# Mutating a minibinder against a growth inhibitor

The target is a growth inhibitor from the Bacteroidota/Chlorobiota group.

Target sequence: MTNYKFGDVVLVAFPFTNLTKAKKRPALVLLDSKDDDIITCRITSQICNSKYDITISNWTHCGLLSPSWIRLHKIATIQKNKIDKTLGNLTVTDLIFVKQTINKLIIE

Starting binder sequence: QEEIERYKLTEEQEEAVARFFGGSRRKARRALRRARRRYRRNPGEYAAYLKLLILYAIRAARRAQ

Predicted starting complex, target first:
């Protein structure tokens, strides 16, 4: 069983509804449940600015191809078998913002 | 409604979450009400939020030991 860690950036494969193509999207690993699942949140290349959105400062370091944002409130449980590969991991600086935003999401 | 009920916390989980909010069950309930409103049209996101909250609270309790 592959384990992932907080801050890993993974590529997740989703089938389209027409079932002829899979859509692959990046996601941020928030927590590995140490079972078949991980808890992730959405990464998007579309600009967003809610209080739960974080600009990734060094997207090339974590294996992303374009400027990207973390949508911390868009949480999903993903089966590990849907993970195509690990693209990289966030920098320490970005992880500080992620931790702060997680606290905001949980406490507020 | 039935999907929300699937995500009820165990007694141990409720205790861990309450400790995370400084022992305040009132604050914990308020946070859960906000989360239910936030995710009211997406029960899968709510379930993921709850799992994150519970595991985060348990990990915080273990670090305090």
């Amino acid at each position: 069983m592959t384990n992932y860690k907080f801050g890993d950036v993974v590529l997740v494969a989703f089938p389209f509804t027409n079932l002829t193509k899979a859509k692959k999207r990046p996601a941020l690993v928030l927590l590995d449940s140490k079972d078949d699942d991980i808890i992730t949140c959405r990464i998007t290349s579309q600009i967003c600015n809610s209080k739960y959105d974080i600009t990734i400062s060094n997207w090339t370091h974590c294996g992303l191809l374009s400027p990207s944002w973390i949508r911390l409130h868009k949480i999903a449980t993903i089966q590990k078998n849907k993970i195509d590969k690990t693209l990289g991991n966030l920098t320490v600086t970005d992880l500080i913002f992620v931790k702060q935003t997680i606290n905001k999401l949980i406490i507020e | 409604q039935e999907e929300i009920e699937r995500y009820k916390l165990t007694e141990e989980q409720e205790e861990a979450v309450a400790r995370f909010f400084g022992g305040s069950r009132r604050k914990a309930r308020r946070a859960l009400r906000r989360a239910r409103r936030r995710y009211r049209r997406n029960p899968g996101e709510y379930a993921a939020y709850l799992k994150l909250l519970i595991l985060y609270a348990i990990r915080a309790a273990r670090r305090a030991q």

All structures and outcomes here are computed predictions, with no experimental confirmation.

## Ala48 to Val, Lys51 to Pro

Q: In the binder's third helix, Ala48 packs on target Ile75 and Ala76, while Lys51 contacts target Ser33, Asp35 and Ile39. Is the Val48, Pro51 candidate predicted to bind more strongly?

A: No, it is predicted to be far weaker, with no reliable pose. Valine may crowd the strand, and proline may disrupt the helix.

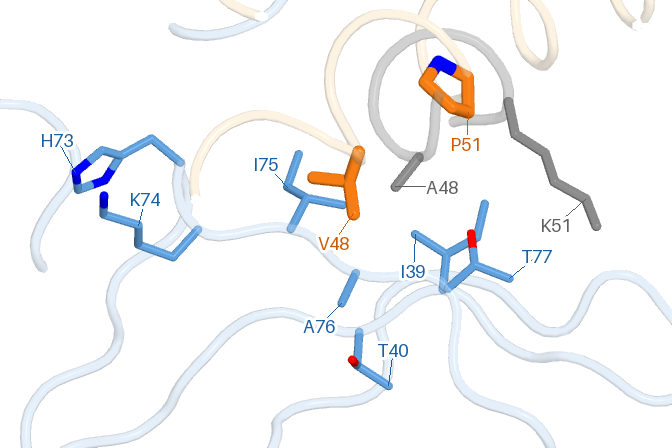
Ala48 to Val and Lys51 to Pro, overlaid on the earlier pose near target Ile39 and Ile75, with old side chains gray, new ones orange and target residues blue. Dashes in these pictures mark polar contacts in a single prediction; the description keeps to bonds found in a majority of the models.

## Ala16 to Ile, Tyr49 to Phe

Q: Ala16 has no steady target contact, and Tyr49 packs on target Ile75, Leu105 and Ile106. True or false: Ile16 with Phe49 strengthens predicted binding.

A: True, predicted binding improves, making this the best design so far. Phe49 keeps the same partners, and Ile16 stays off the target. Shedding a hydroxyl may suit this hydrophobic patch, though neither mutation is isolated.

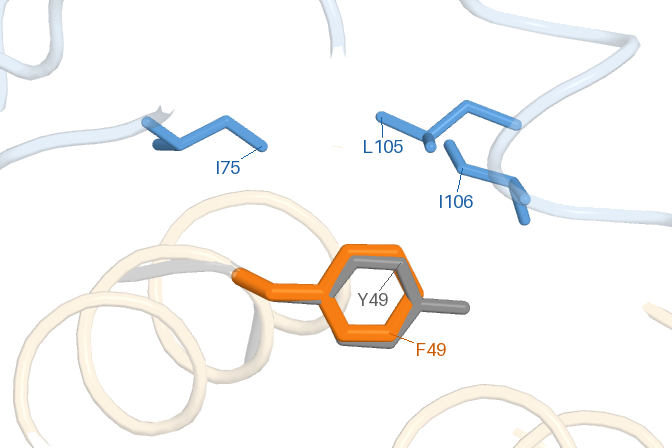
Tyr49 to Phe, with target Ile75, Leu105 and Ile106.

## Tyr39 to Glu

Q: Tyr39, in the second helix, packs on target His73 and hydrogen-bonds to its backbone. Could glutamate tighten the modelled hold?

A: No, the modelled hold is far looser, and placement becomes uncertain. Glutamate probably cannot replace the ring's reach and packing.

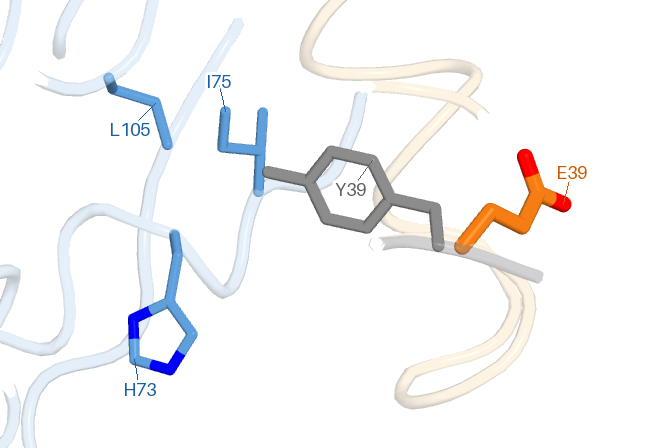
Tyr39 to Glu, overlaid on the earlier pose near target His73.

## Arg34 to Asp, Leu55 to Glu

Q: Arg34 hydrogen-bonds to the backbone of target Ile107 and Glu108, and Leu55 packs on target Leu31 and Ser33. Classify predicted binding with Asp34 and Glu55 as increased, decreased or unchanged.

A: Decreased. Asp34 only grazes Glu108, Glu55 keeps just Leu31, and binder Lys51 loses its salt bridge to target Asp35. Both new acids may be unwelcome near these acidic target stretches.

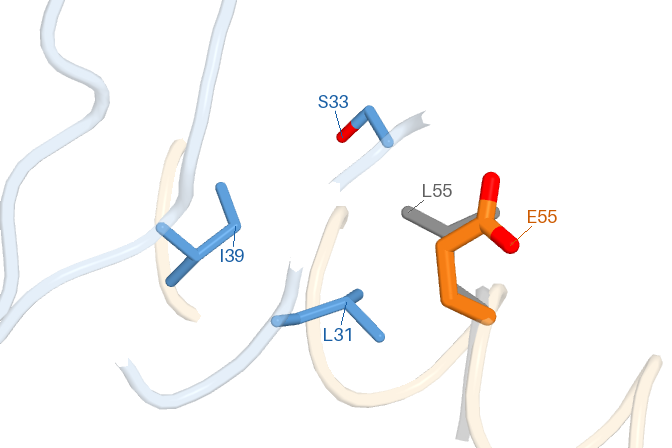
Leu55 to Glu, with target Leu31, Ser33 and Ile39.

## Ala48 to Glu

Q: Ala48 rests against target Ile75 and Ala76. Determine whether predicted binding rises with glutamate here.

A: No, it falls sharply, leaving no dependable pose. This snug, nonpolar spot probably lacks room for a long, charged side chain.

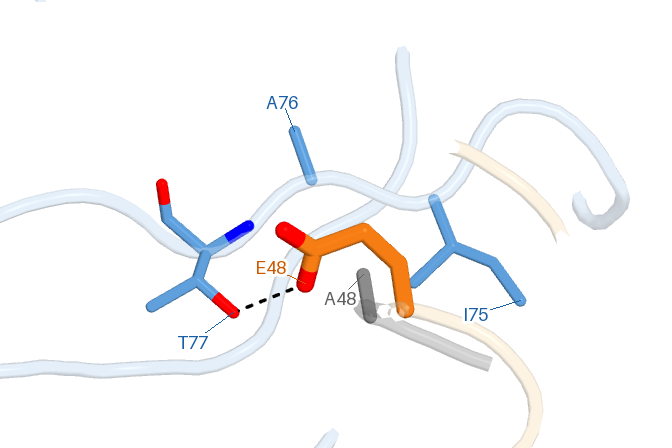
Ala48 to Glu, with target Ile75, Ala76 and Thr77.

## Phe21 to Leu, Tyr39 to Arg, Glu45 to Asp, Leu55 to Gln

Q: The original residues touch target Ile107, His73, Lys74 and Leu31, respectively. Is this candidate a stronger binder in the model?

A: No, it is modelled as much weaker and finds no convincing position. Losing aromatic and hydrophobic packing may explain this, but the mutations cannot be separated.

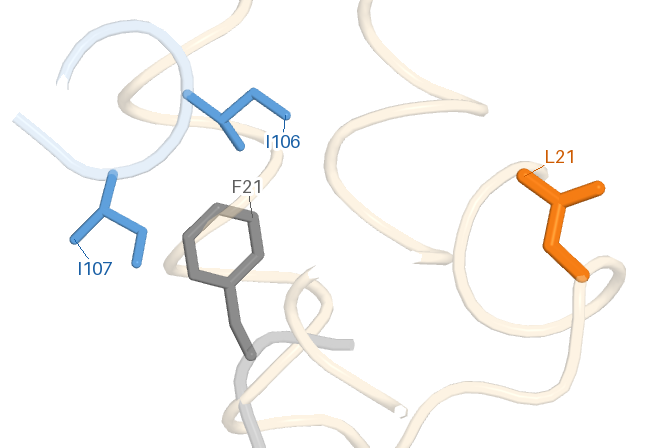
Phe21 to Leu, overlaid on the earlier pose near target Ile106 and Ile107.

## Tyr39 to Phe, Leu53 to Ile, Leu55 to Pro, Arg59 to Glu

Q: Tyr39 meets target His73, Leu53 meets Ile106, Leu55 meets Leu31, and Arg59 contacts Leu31 and the Asp32 backbone. True or false: these mutations strengthen predicted binding.

A: False; predicted binding weakens, although a pose survives. Phe39 packs without the hydrogen bond, Ile53 and Pro55 still touch the target, and Glu59 lets go. Binder Lys51 loses its salt bridges. Lost polar contacts and a proline-strained helix may both contribute.

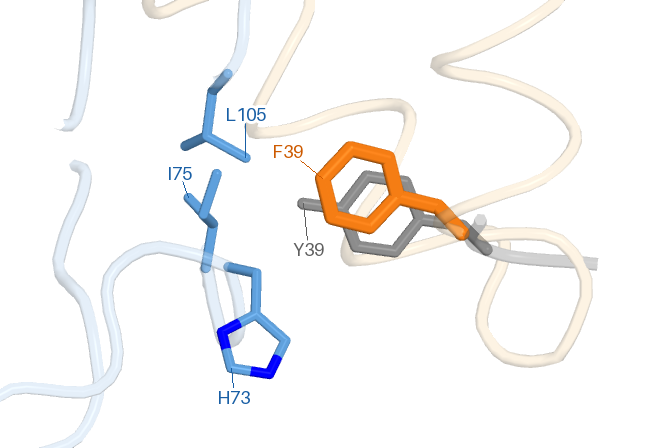
Tyr39 to Phe, with target His73, Ile75 and Leu105.

## Tyr39 to Ser, Phe49 to Tyr, Lys51 to Met, Leu52 to Asn

Q: Tyr39 contacts target His73, Phe49 the patch around Ile75, Lys51 Asp35 and Asp37, and Leu52 Leu30, Leu31 and Ile39. Could these replacements tighten the predicted hold?

A: No, the predicted hold is much looser, with no settled pose. Asparagine probably suits Leu52's greasy surroundings poorly, and the Tyr39 ring and Lys51 charge disappear too.

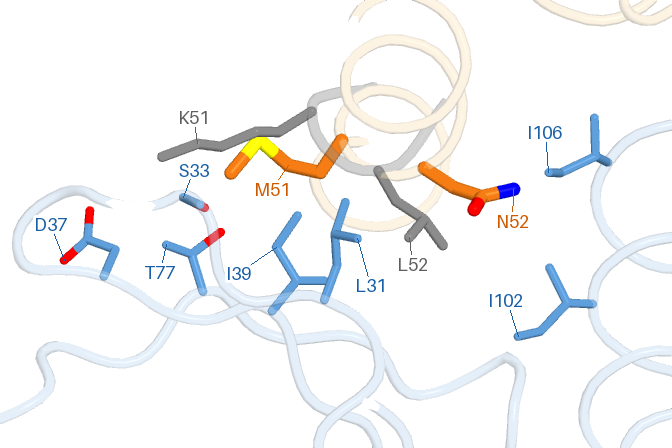
Lys51 to Met and Leu52 to Asn, overlaid on the earlier pose near target Leu31, Asp37 and Ile39.

## Phe21 to Tyr, Arg34 to Lys, Phe49 to Pro, Leu52 to Lys

Q: Phe21 and Arg34 contact target Ile107, while Phe49 and Leu52 cover hydrophobic target residues including Ile75 and Leu30. Classify this candidate's predicted binding as increased, decreased or unchanged.

A: Greatly decreased, with no trustworthy placement. A helix-breaking proline and a buried charge are plausible causes.

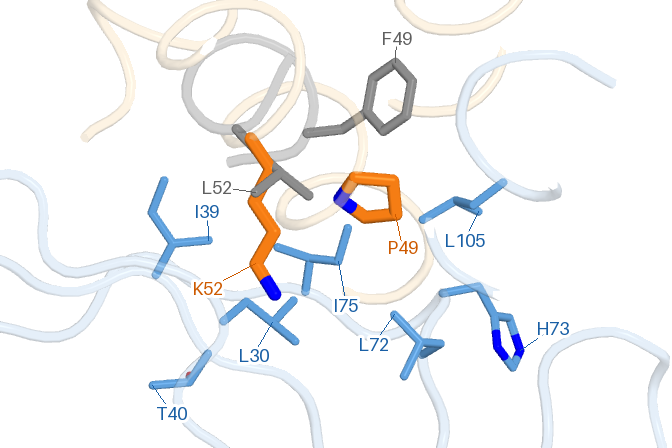
Leu52 to Lys and Phe49 to Pro, overlaid on the earlier pose near target Leu30, Ile39 and Ile75.

## Tyr56 to Trp

Q: Tyr56, in the third helix, packs on target Ile102 and Ile106. Determine whether predicted binding rises with tryptophan.

A: Yes, it rises, and this becomes the best design so far. Trp56 keeps both partners, adds target Phe6, Leu31 and Lys99, and hydrogen-bonds to Asn103. The larger ring probably fills the site better, outweighing some contacts lost elsewhere.

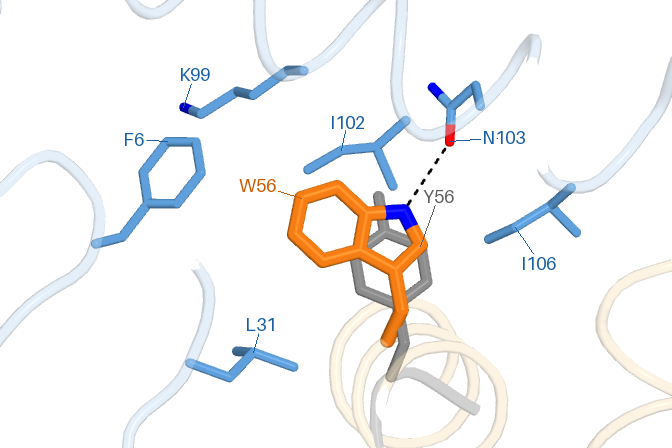
Tyr56 to Trp, with target Phe6, Leu31, Lys99, Ile102, Asn103 and Ile106.

## Phe21 to Glu, Ala48 to Asn

Q: Phe21, in the first helix, packs on target Ile106 and Ile107, and Ala48 on Ile75 and Ala76. Is the Glu21, Asn48 candidate predicted to bind more strongly?

A: No, it is predicted to be far weaker and cannot be placed reliably. Both mutations set polar groups against nonpolar surfaces, a likely mismatch.

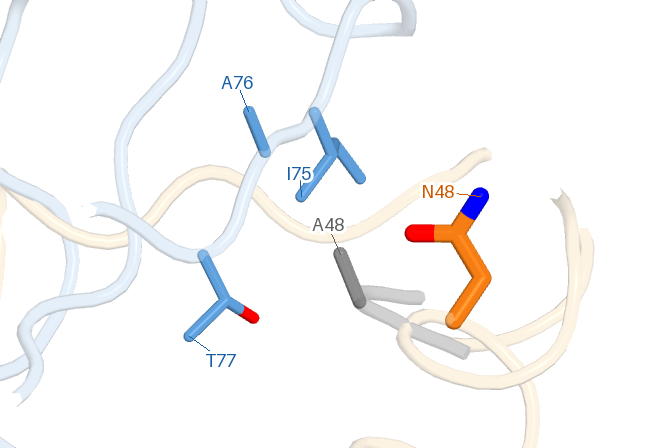
Ala48 to Asn, overlaid on the earlier pose near target Ile75 and Ala76.

## Leu53 to Phe

Q: Leu53 packs on target Ile106. True or false: phenylalanine strengthens predicted binding.

A: False; predicted binding is essentially unchanged, so Leu53 stays. The ring touches the same isoleucine, suggesting that its extra bulk is tolerated but adds little.

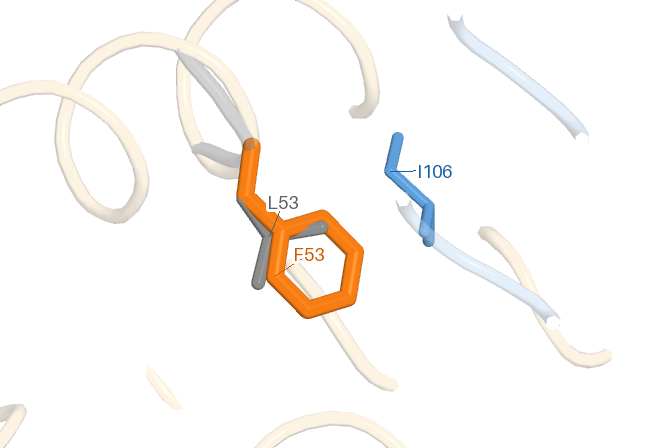
Leu53 to Phe, with target Ile106.

## Arg38 to Asp, Ala48 to Gly, Phe49 to Ile, Leu53 to Lys

Q: Arg38 hydrogen-bonds to the target's Leu105 backbone, while Ala48, Phe49 and Leu53 pack around target Ile75 and Ile106. Could these mutations tighten the modelled hold?

A: No, the modelled hold is far looser, with no clear pose. Aspartate cannot donate arginine's hydrogen bond, and the other mutations probably thin the hydrophobic packing.

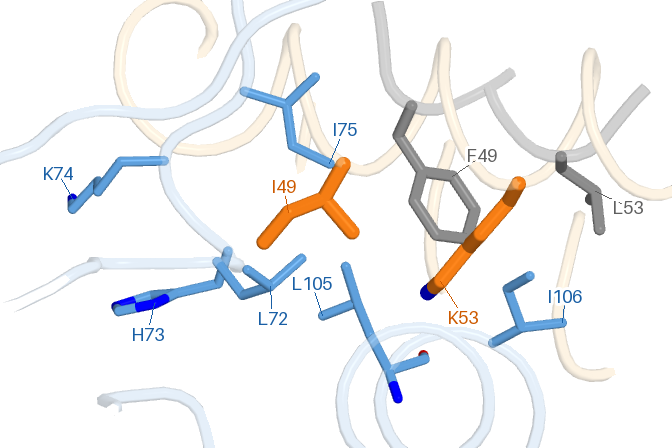
Phe49 to Ile and Leu53 to Lys, overlaid on the earlier pose near target Ile75, Leu105 and Ile106.

## Glu45 to Pro

Q: Glu45, early in the third helix, lies against target Lys74. Classify proline's predicted effect on binding as increased, decreased or unchanged.

A: Strongly decreased, and the pose becomes unreliable. Removing an acid beside lysine may matter, as may proline's rigid backbone.

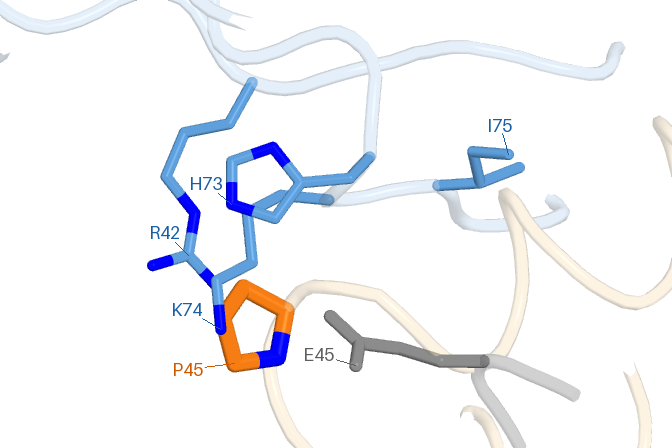
Glu45 to Pro, overlaid on the earlier pose near target Lys74 and Ile75.

## Ala31 to His, Arg34 to Asp, Phe49 to Val, Leu53 to Tyr

Q: Ala31 brushes target Ile106, Phe49 and Leu53 pack on it, and Arg34 bonds to the target's final backbone stretch. Determine whether predicted binding rises with these mutations.

A: No, it falls steeply, with no credible pose. Valine may underfill the Phe49 site, and Asp34 again faces acidic target Glu108, but neither is isolated.

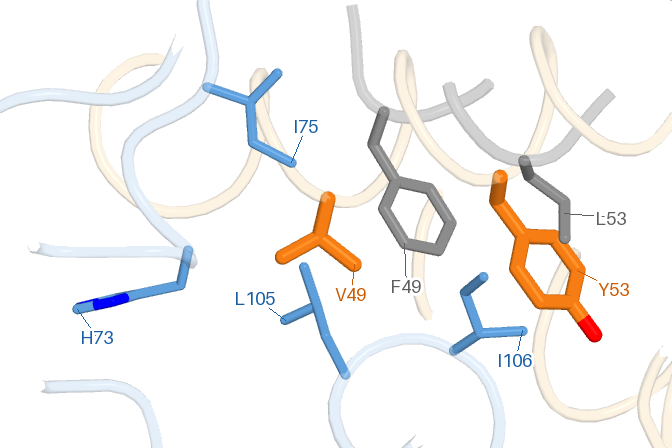
Phe49 to Val and Leu53 to Tyr, overlaid on the earlier pose near target Ile75, Leu105 and Ile106.

## Glu45 to Arg

Q: Glu45 packs on target Lys74. Is the Arg45 candidate predicted to be a stronger binder?

A: No, it is predicted to be much weaker, without a dependable placement. Like proline, arginine removes the carboxylate, which suggests that this group matters. It may also repel Lys74.

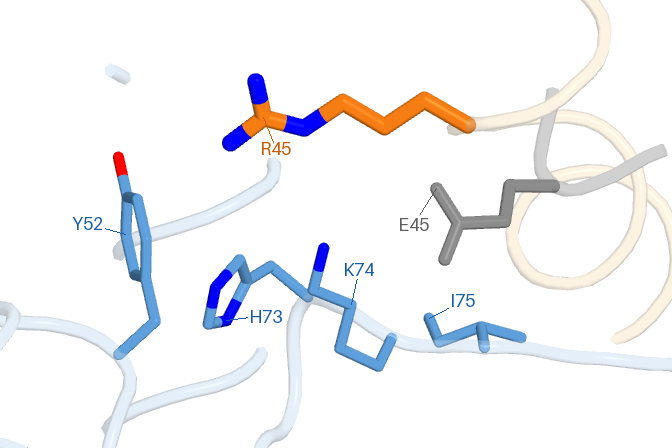
Glu45 to Arg, with target His73, Lys74 and Ile75.

## Gly44 to Glu, Leu53 to Phe, Leu55 to Tyr, Ala60 to Glu

Q: Gly44 and Ala60 make no steady target contact, Leu53 packs on target Ile106, and Leu55 on Leu31. True or false: these mutations strengthen predicted binding.

A: True, predicted binding improves, and all four are kept. Phe53 and Tyr55 retain those partners, and the new glutamates stay off the target. Binder Glu45 shifts from Lys74 to pack on Ile75 and hydrogen-bond to its backbone, while Lys51 loses its Asp35 salt bridge and Arg59 nears like-charged target Lys99. Phe53 alone changed little, and the contacts do not single out a cause.

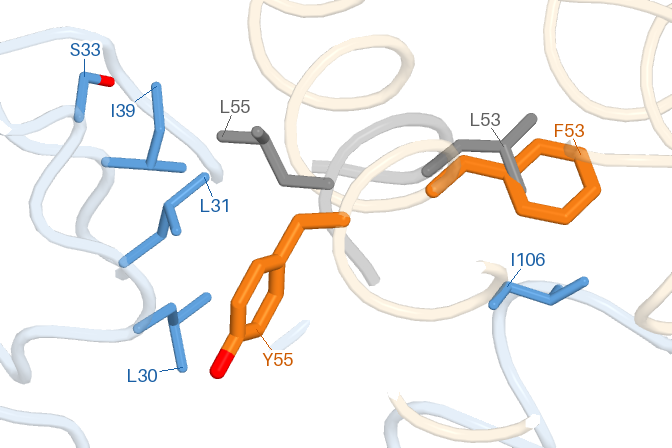
Leu55 to Tyr and Leu53 to Phe, with target Leu31 and Ile106.

## The final design

That last candidate is the best overall, predicted to bind far better than the start through a confidently modelled interface. It carries Ile16, Glu44, Phe49, Phe53, Tyr55, Trp56 and Glu60.

Final sequence: QEEIERYKLTEEQEEIVARFFGGSRRKARRALRRARRRYRRNPEEYAAFLKLFIYWAIREARRAQ

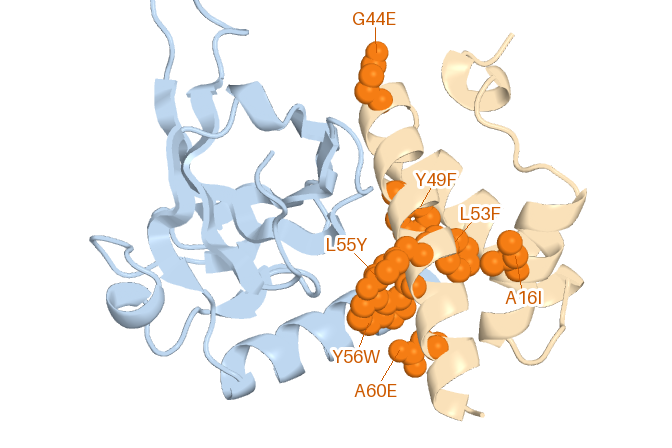
The final complex, with the target pale blue, the binder pale orange and side chains that differ from the start as orange spheres.

## What this target wants

The predictions favor a hydrophobic third helix covering target Leu30, Leu31, Ile39, Ile75, Ile102, Leu105 and Ile106. On the binder, that means small Ala48, aromatic Phe49, nonpolar Leu52, leucine or phenylalanine at 53, and Tyr55. Trp56 gives the clearest single gain, combining broad packing with a hydrogen bond to target Asn103.

Around this core, they favor keeping Phe20 and Phe21 against target Ile106, and Arg34, Arg38, Tyr39 and Glu45 as hydrogen-bond partners for the target's backbone.

They disfavor glutamate at 39 or 48, and proline or arginine at 45. Combined mutations also suggest, less firmly, avoiding prolines within the third helix, acids at 34 and 38, and polar side chains at 21 and 52.